Recognition of a cyanobacterial DUF6876 protein by a designed minibinder

An aspartate stood out in the binding site, a charged side chain on a helical surface that also displayed a tryptophan, an alanine and a phenylalanine. It belonged to a DUF6876 domain-containing protein from Cyanobacteriota, of which the sequence below may represent a single domain.

Target sequence: MTESDLYQFTGTSQWYPHPLGLLYTDGVLYLAERGGAFWLLDAIASWQFDPRIRFDPMLQRIQFWKLTVNSDRSAVLICERDLDDVVVTQEIPFTDFPLGSVTIYCQSGVLLLPSEH

The starting binder, 68 residues long: NEELEKVKRFVKYLKKTADATVEKEEEEDEDSKTYTFTLTSKDGRESYYIKAVITPNNVTIYFKIRPR

All structures and binding outcomes described here came from structure prediction, and none was measured.

The binder met the target with its first helix and its fourth strand. From the helix, Lys6, Phe10 and Tyr13 gathered around target Pro19 and Leu20, with Phe10 also reaching the aspartate, Asp42. From the strand, Ile61, Phe63 and Ile65 lay along the target's helical surface from Phe49 to Trp39. Each mutant was made from the best design so far, called the reference, and compared with it. The starting binder was the first reference.

The first mutant, Ser32Ala, removed a hydroxyl from a binder loop that had no lasting contact with the target. Relative to the reference, predicted affinity was neither raised nor lowered. The alanine also stayed clear of the target, which probably explained the tolerance. Elsewhere, binder Pro67 lost touch with target Phe94 at no evident cost. The swap was not kept.

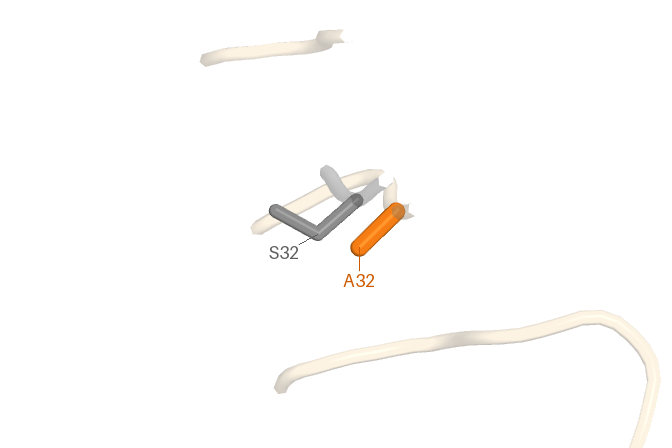
Binder swap Ser32Ala, with the old side chain in gray and the new in orange; target residues, blue in the close-ups, were too distant to be drawn here. Throughout, dashed lines are the polar contacts of just the one model drawn; only those that persist from model to model count as bonds in the text.

Phe63Glu placed a carboxylate on the binder's fourth strand, where the phenylalanine had rested against target Asp42 and Ala43 and made a backbone hydrogen bond to target Gln90. The swap appeared highly detrimental to predicted binding. No reliable arrangement of the complex emerged. A likely reason was that a broad nonpolar ring had been exchanged for a negative charge, costly to take out of water and close to the like charge of the aspartate.

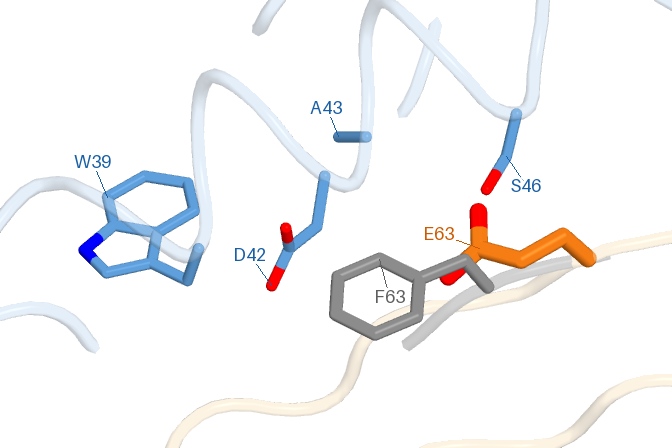
Binder swap Phe63Glu beside target Trp39, Asp42, Ala43 and Ser46.

Glu3Val altered the start of the binder's first helix, where the glutamate lay against target Phe49 and formed a salt bridge with target Arg54. In modelled binding, this mutant was essentially unchanged. Valine preserved the contact with Phe49 but could not pair with the arginine. The salt bridge therefore seemed to contribute little in this reference, as is common for ion pairs that compete with water.

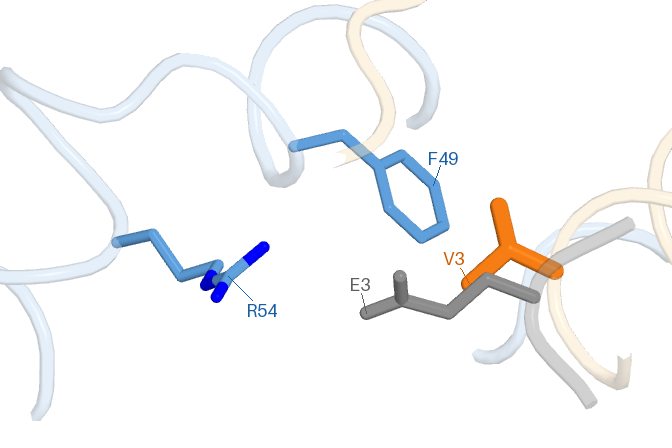
Binder swap Glu3Val with target Phe49 and Arg54.

Glu3Tyr replaced the same glutamate, the partner of target Phe49 and Arg54, with an aromatic residue. Its effect on predicted binding, judged against the reference, was neutral. The tyrosine only grazed Arg54 and no longer leaned on Phe49, suggesting that neither original contact was essential in this setting. The reference retained Glu3.

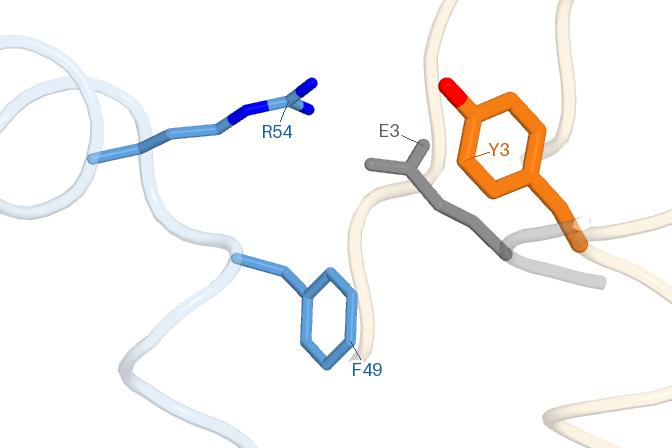
Binder swap Glu3Tyr near target Phe49 and Arg54.

Phe63Ser put a small hydroxyl-bearing side chain in place of the binder ring that covered target Asp42 and Ala43. It was predicted to be very detrimental to binding, and the binder could not be placed with confidence. Since serine is uncharged, repulsion could not be the whole explanation for the sensitivity of this position. Loss of the ring's surface was the more plausible common cause.

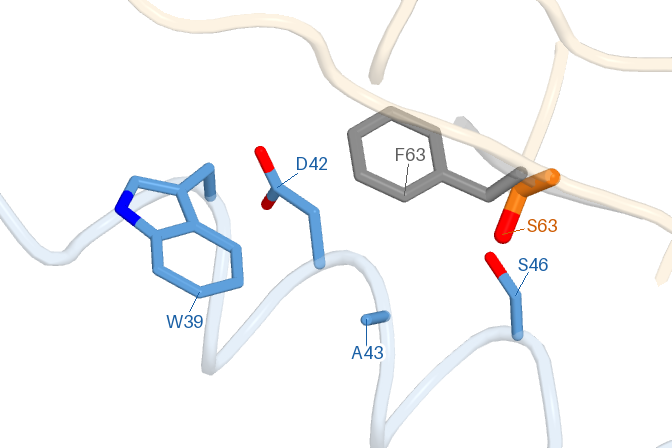
Binder swap Phe63Ser, laid onto the reference pose, with target Trp39, Asp42, Ala43 and Ser46.

Phe10Arg+Phe63Gln made two aromatic positions of the binder polar. Phe10 had touched target His18, Pro19, Leu20 and Asp42, while Phe63 had touched target Asp42 and Ala43. For this pair, computed binding was much lower. The model gave no dependable pose. Removing both rings presumably stripped much of the nonpolar surface from the interface, although this mutant alone could not divide the loss between the swaps.

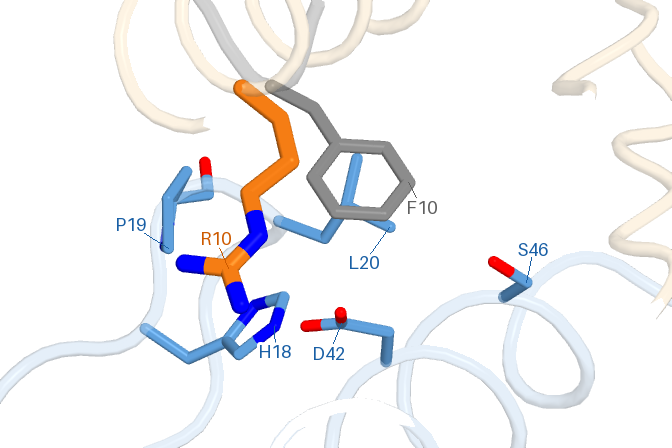
Phe10Arg from the binder's double mutant, laid onto the reference pose, with target His18, Pro19, Leu20, Asp42 and Ser46.

Phe63Asn offered a short amide to target Asp42 and Ala43 in place of the binder's ring. Relative to the reference, predicted affinity was lowered. The asparagine formed a hydrogen bond with target Ser46, but the former contacts, including the backbone bond to target Gln90, were gone. The new bond may have made the loss milder than with serine or glutamate, without making up for the ring.

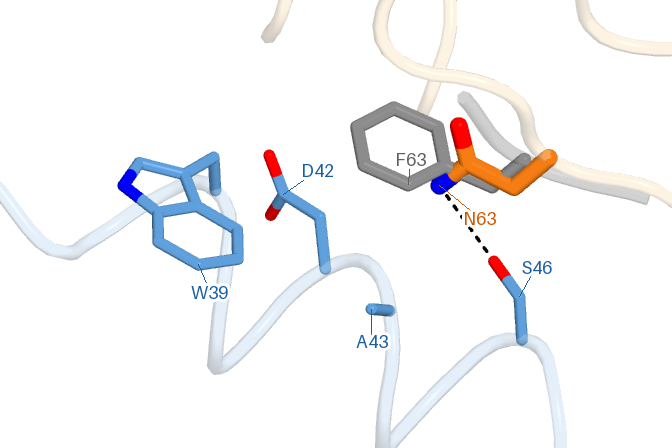
Binder swap Phe63Asn among target Trp39, Asp42, Ala43 and Ser46.

Phe10Glu introduced an acid where the binder helix had pressed a ring against target His18, Pro19, Leu20 and Asp42. It appeared detrimental to modelled binding. The pose was too uncertain for new contacts to be assigned. Glutamate probably suited neither part of this patch, offering little to the proline and leucine and bringing a like charge toward the aspartate.

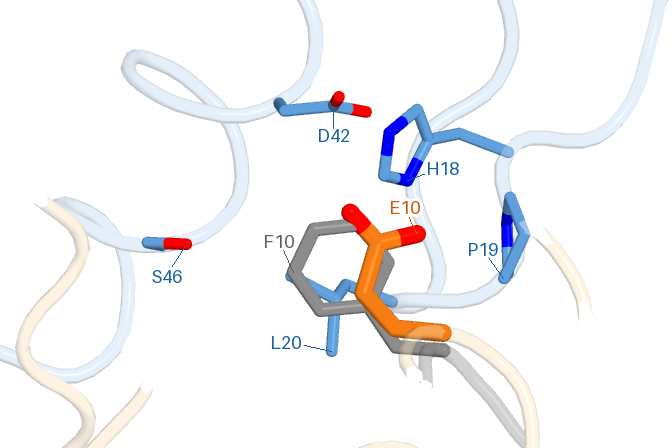
Binder swap Phe10Glu with target His18, Pro19, Leu20, Asp42 and Ser46.

Phe10Arg, now on its own, set a positive charge in place of the same ring, next to target Asp42 and the stretch from His18 to Leu20. In predicted binding, the mutant was impaired, and again no trustworthy complex resulted. Arginine could in principle pair with the aspartate, but a flexible, charged chain was apparently a poor substitute for a rigid aromatic face.

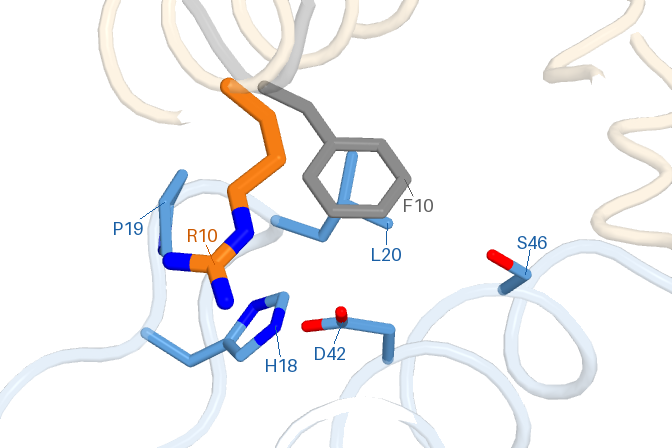
The single binder swap Phe10Arg, laid onto the reference pose, with target His18, Pro19, Leu20, Asp42 and Ser46.

Val59Ala trimmed a residue of the binder's fourth strand that only brushed target Phe49 and Arg54. Its effect on computed binding was neutral. Alanine made the same glancing contacts, while binder Pro67 again parted from target Phe94. The full bulk of valine seemed unnecessary, but with nothing gained, the reference stayed as it was.

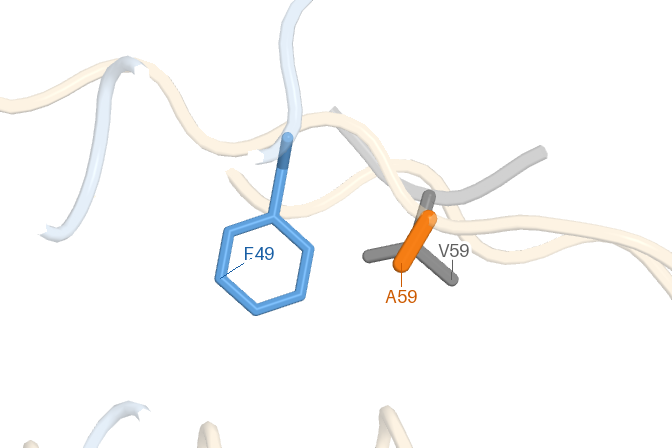
Binder swap Val59Ala beside target Phe49.

Phe10Leu exchanged the binder ring that met target His18, Pro19, Leu20 and Asp42 for a branched aliphatic side chain. It was predicted to be strongly detrimental to binding. No well-defined pose was found. Hydrophobic character alone thus seemed insufficient, and the patch probably required the size and flatness of an aromatic ring. The contacts did not explain why leucine fared worse than either charged residue.

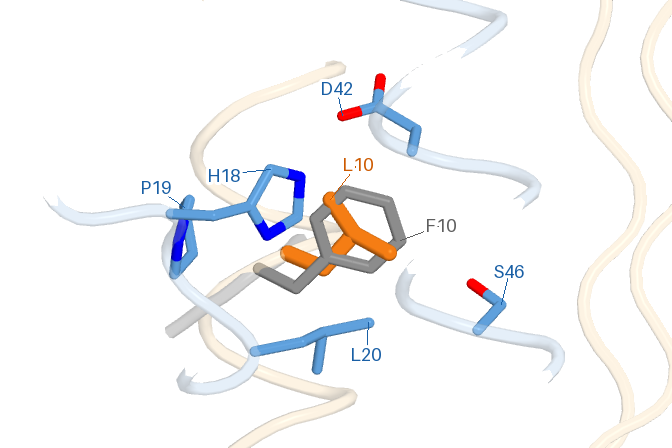
Binder swap Phe10Leu facing target His18, Pro19, Leu20, Asp42 and Ser46.

Thr60Trp+Pro67Arg enlarged two residues of the binder's fourth strand. The threonine had skimmed target Phe49 and Pro51, and the proline had rested on target Phe94. For this mutant, predicted binding held steady. Trp60 lay against target Asp50 and Pro51, Arg67 maintained the Phe94 contact, and binder Arg68 reached target Trp39. However, binder Glu3 lost its salt bridge to target Arg54, and binder Ile61 left target Ser46. Gains and losses may have cancelled, and neither swap was carried forward.

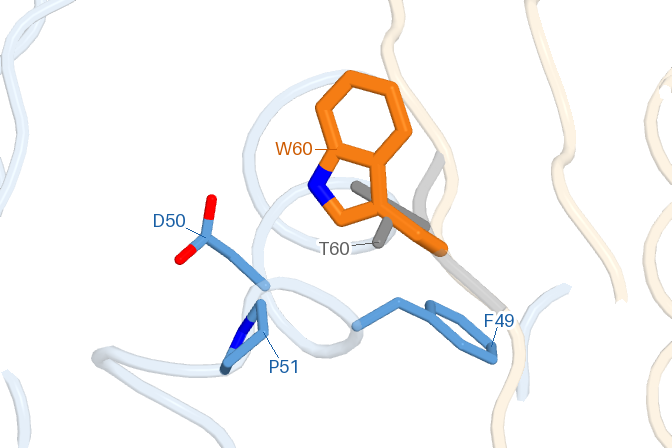
Thr60Trp from the binder's double mutant, with target Phe49, Asp50 and Pro51.

Tyr62Ile changed a residue that sat between binder Ile61 and Phe63 but had no persistent target contact of its own. Relative to the reference, predicted affinity was raised. Isoleucine did not engage the target either, and binder Pro67 lost its contact with target Phe94, so the contacts did not explain the gain. One possibility was that a beta-branched residue, well suited to a strand, steadied the segment that presented its neighbors. This mutant became the reference.

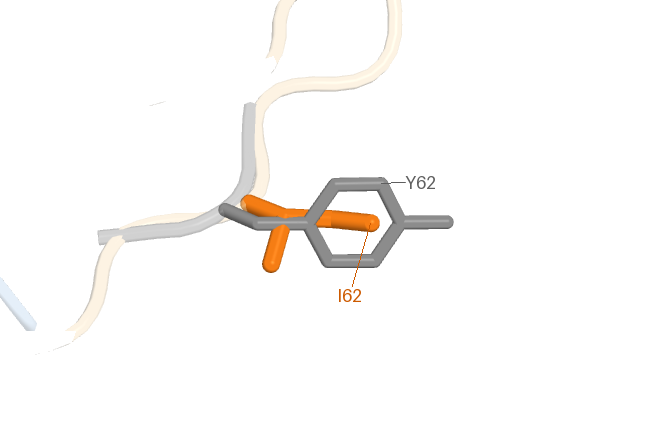
Binder swap Tyr62Ile, with no target residue near enough to be drawn.

Arg9Leu, made with Ile62 in place, removed a charge from the binder's first helix at a position that barely reached target Pro19. The swap appeared detrimental to predicted binding. Leucine made the same marginal contact, leaving no clear cause at the interface. Arginine may have served the binder's own surface or fold, and it was retained.

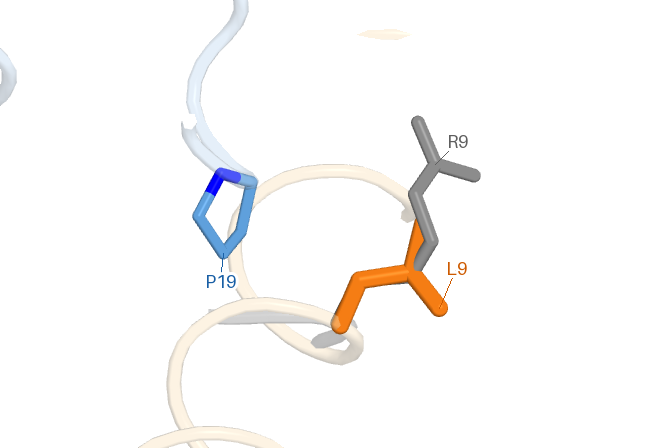
Binder swap Arg9Leu near target Pro19.

Val59Ser put a hydroxyl at the binder strand position that lightly touched target Phe49 and Arg54. In modelled binding, this mutant was severely impaired. Serine kept only a faint contact with Arg54, and the binder shifted on the target. Binder Phe63 left target Asp42 and met target Leu20 and Phe49, while binder Tyr48 hydrogen-bonded to Asp42. Binder Asn58 and Ile61 lost their respective contacts with target Arg54 and Ser46. Because alanine had been tolerated, albeit in the earlier reference, polarity was a likelier cause than small size.

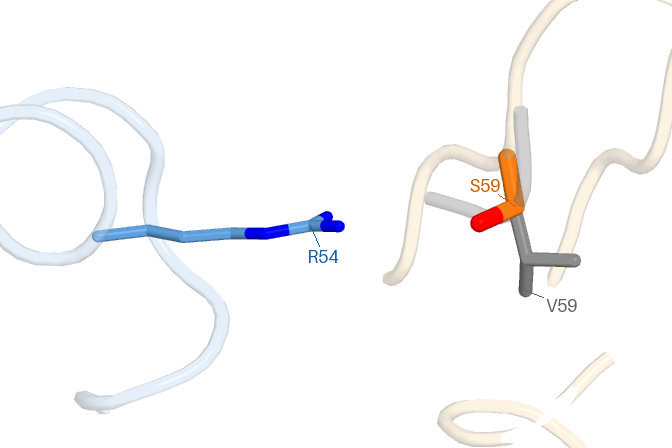
Binder swap Val59Ser with target Arg54, the old binder laid onto the new pose.

Asn58Tyr replaced a small amide on the binder's fourth strand, which had been hydrogen-bonded to target Arg54. The effect on predicted binding, judged against the reference, was a large improvement. The tyrosine settled against target Arg54 and Phe55. Binder Val59 gained a backbone hydrogen bond to Arg54 and binder Thr60 closed on target Pro51, although binder Ile61 lost contact with target Ser46. An aromatic ring can lie favorably against both arginine and phenylalanine, and here it probably secured this end of the strand. Tyr58 joined Ile62 in the new reference.

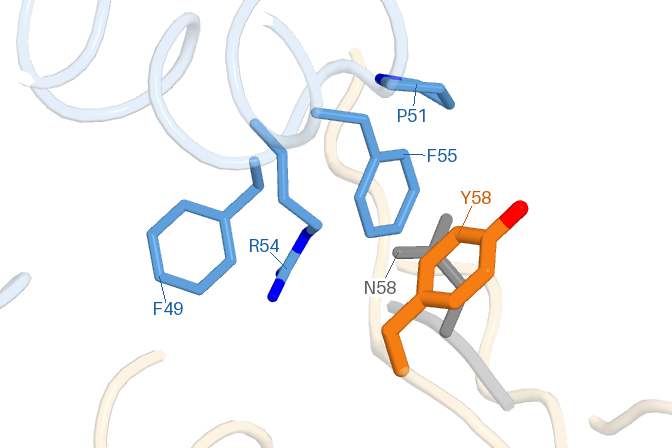
Binder swap Asn58Tyr with target Phe49, Pro51, Arg54 and Phe55.

Glu3Tyr+Thr60Val altered the binder glutamate that touched target Phe49 and paired with target Arg54, together with the threonine now resting on target Pro51. For this pair, computed binding was far lower. Tyr3 only grazed Arg54, and Val60 had no stable target contact. Binder Ile61 regained target Ser46, but Tyr58 lost its hold on Arg54 and Phe55, and the backbone bond from binder Val59 disappeared. Disruption of that cluster was the likely cause. The earlier neutrality of Glu3Tyr predated Tyr58, so the loss could not be assigned to Thr60Val alone.

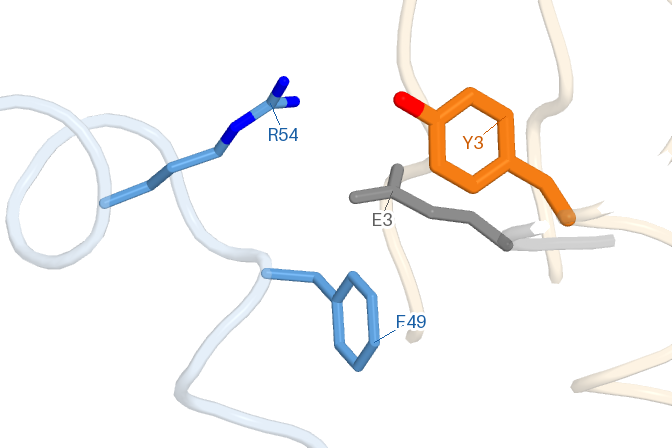
Glu3Tyr from the binder's double mutant, with target Phe49 and Arg54.

Ile65Phe+Pro67Trp placed two aromatic residues toward the other end of the binder strand. In this reference, Ile65 touched target Trp39 and Pro67 touched target Ile92. The pair was predicted to be highly detrimental to binding. Phe65 contacted both Trp39 and Ile92, and Trp67 met target Phe94, while binder Thr60 came away from target Pro51. The added bulk may have disturbed the seating of the whole strand, though neither swap was examined alone. Both were discarded.

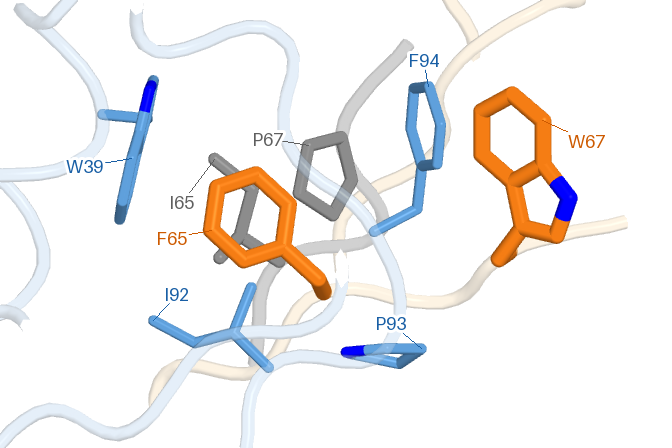
Binder swaps Ile65Phe+Pro67Trp with target Trp39, Ile92, Pro93 and Phe94, the old binder laid onto the new pose.

Phe10Trp+Pro67Leu changed the binder ring that lay against target His18, Pro19, Leu20 and Asp42, along with the proline next to target Ile92. Relative to the reference, predicted affinity was raised. Trp10 preserved the phenylalanine's contacts, extended to target Ser46 and hydrogen-bonded to Asp42. Leu67 lay against target Trp39, and binder Ile61 recovered its contact with Ser46. The indole plausibly suited this mixed patch by supplying both an aromatic face and an NH donor for the carboxylate, but its contribution could not be separated from that of the leucine. Both swaps were kept.

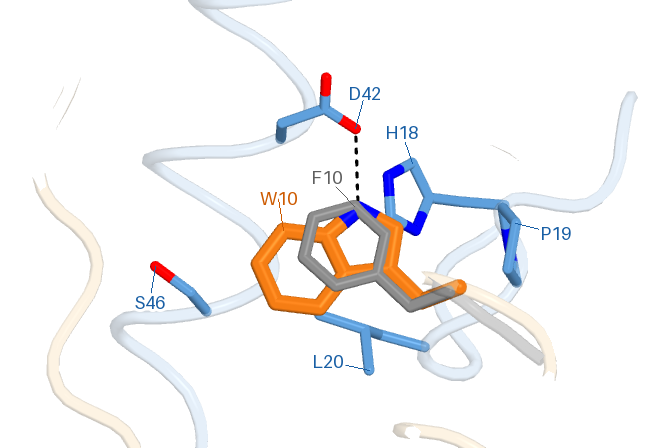
Phe10Trp from the binder's double mutant, with target His18, Pro19, Leu20, Asp42 and Ser46.

The best design overall was therefore Phe10Trp+Asn58Tyr+Tyr62Ile+Pro67Leu. Its predicted binding was far better than that of the starting binder, and its interface was modelled with confidence.

Final sequence: NEELEKVKRWVKYLKKTADATVEKEEEEDEDSKTYTFTLTSKDGRESYYIKAVITPNYVTIIFKIRLR

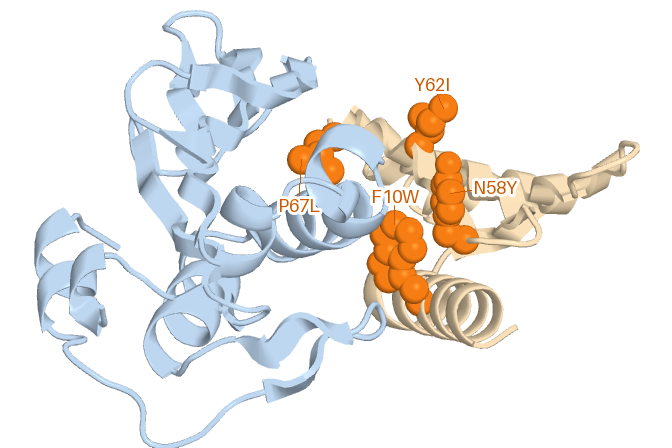
The whole final complex, with the target in pale blue, the binder in pale orange and the side chains that differed from the start as orange spheres.

Taken together, the predictions favored a binder with aromatic residues at positions 10, 58 and 63. Position 10 called for a large, flat ring against target His18, Pro19, Leu20 and Asp42, and the best design used a tryptophan that also donated a hydrogen bond to the aspartate. Position 63 favored phenylalanine over target Asp42, Ala43 and Ser46, with its backbone bonded to target Gln90. Tyrosine at position 58, against target Arg54 and Phe55, gave the largest predicted gain. Around these, the favored binder strand carried a small nonpolar residue at 59, threonine at 60 beside target Pro51, isoleucine at 61 against target Leu20, Ser46 and Phe49, and aliphatic residues at 65 and 67 against target Trp39. Binder Ile62 and Arg9 were also preferred, despite making little or no target contact.

The predictions disfavored charge or leucine at binder position 10, polar or charged residues at 63, serine at 59 and leucine at 9. They also went against paired aromatics at 65 and 67, and against Glu3Tyr+Thr60Val once Tyr58 was present. In these models, the target's Asp42 and Arg54 were best met by aromatic surface with hydrogen bonds alongside it, and no polar replacement compensated for the loss of a ring that touched the target.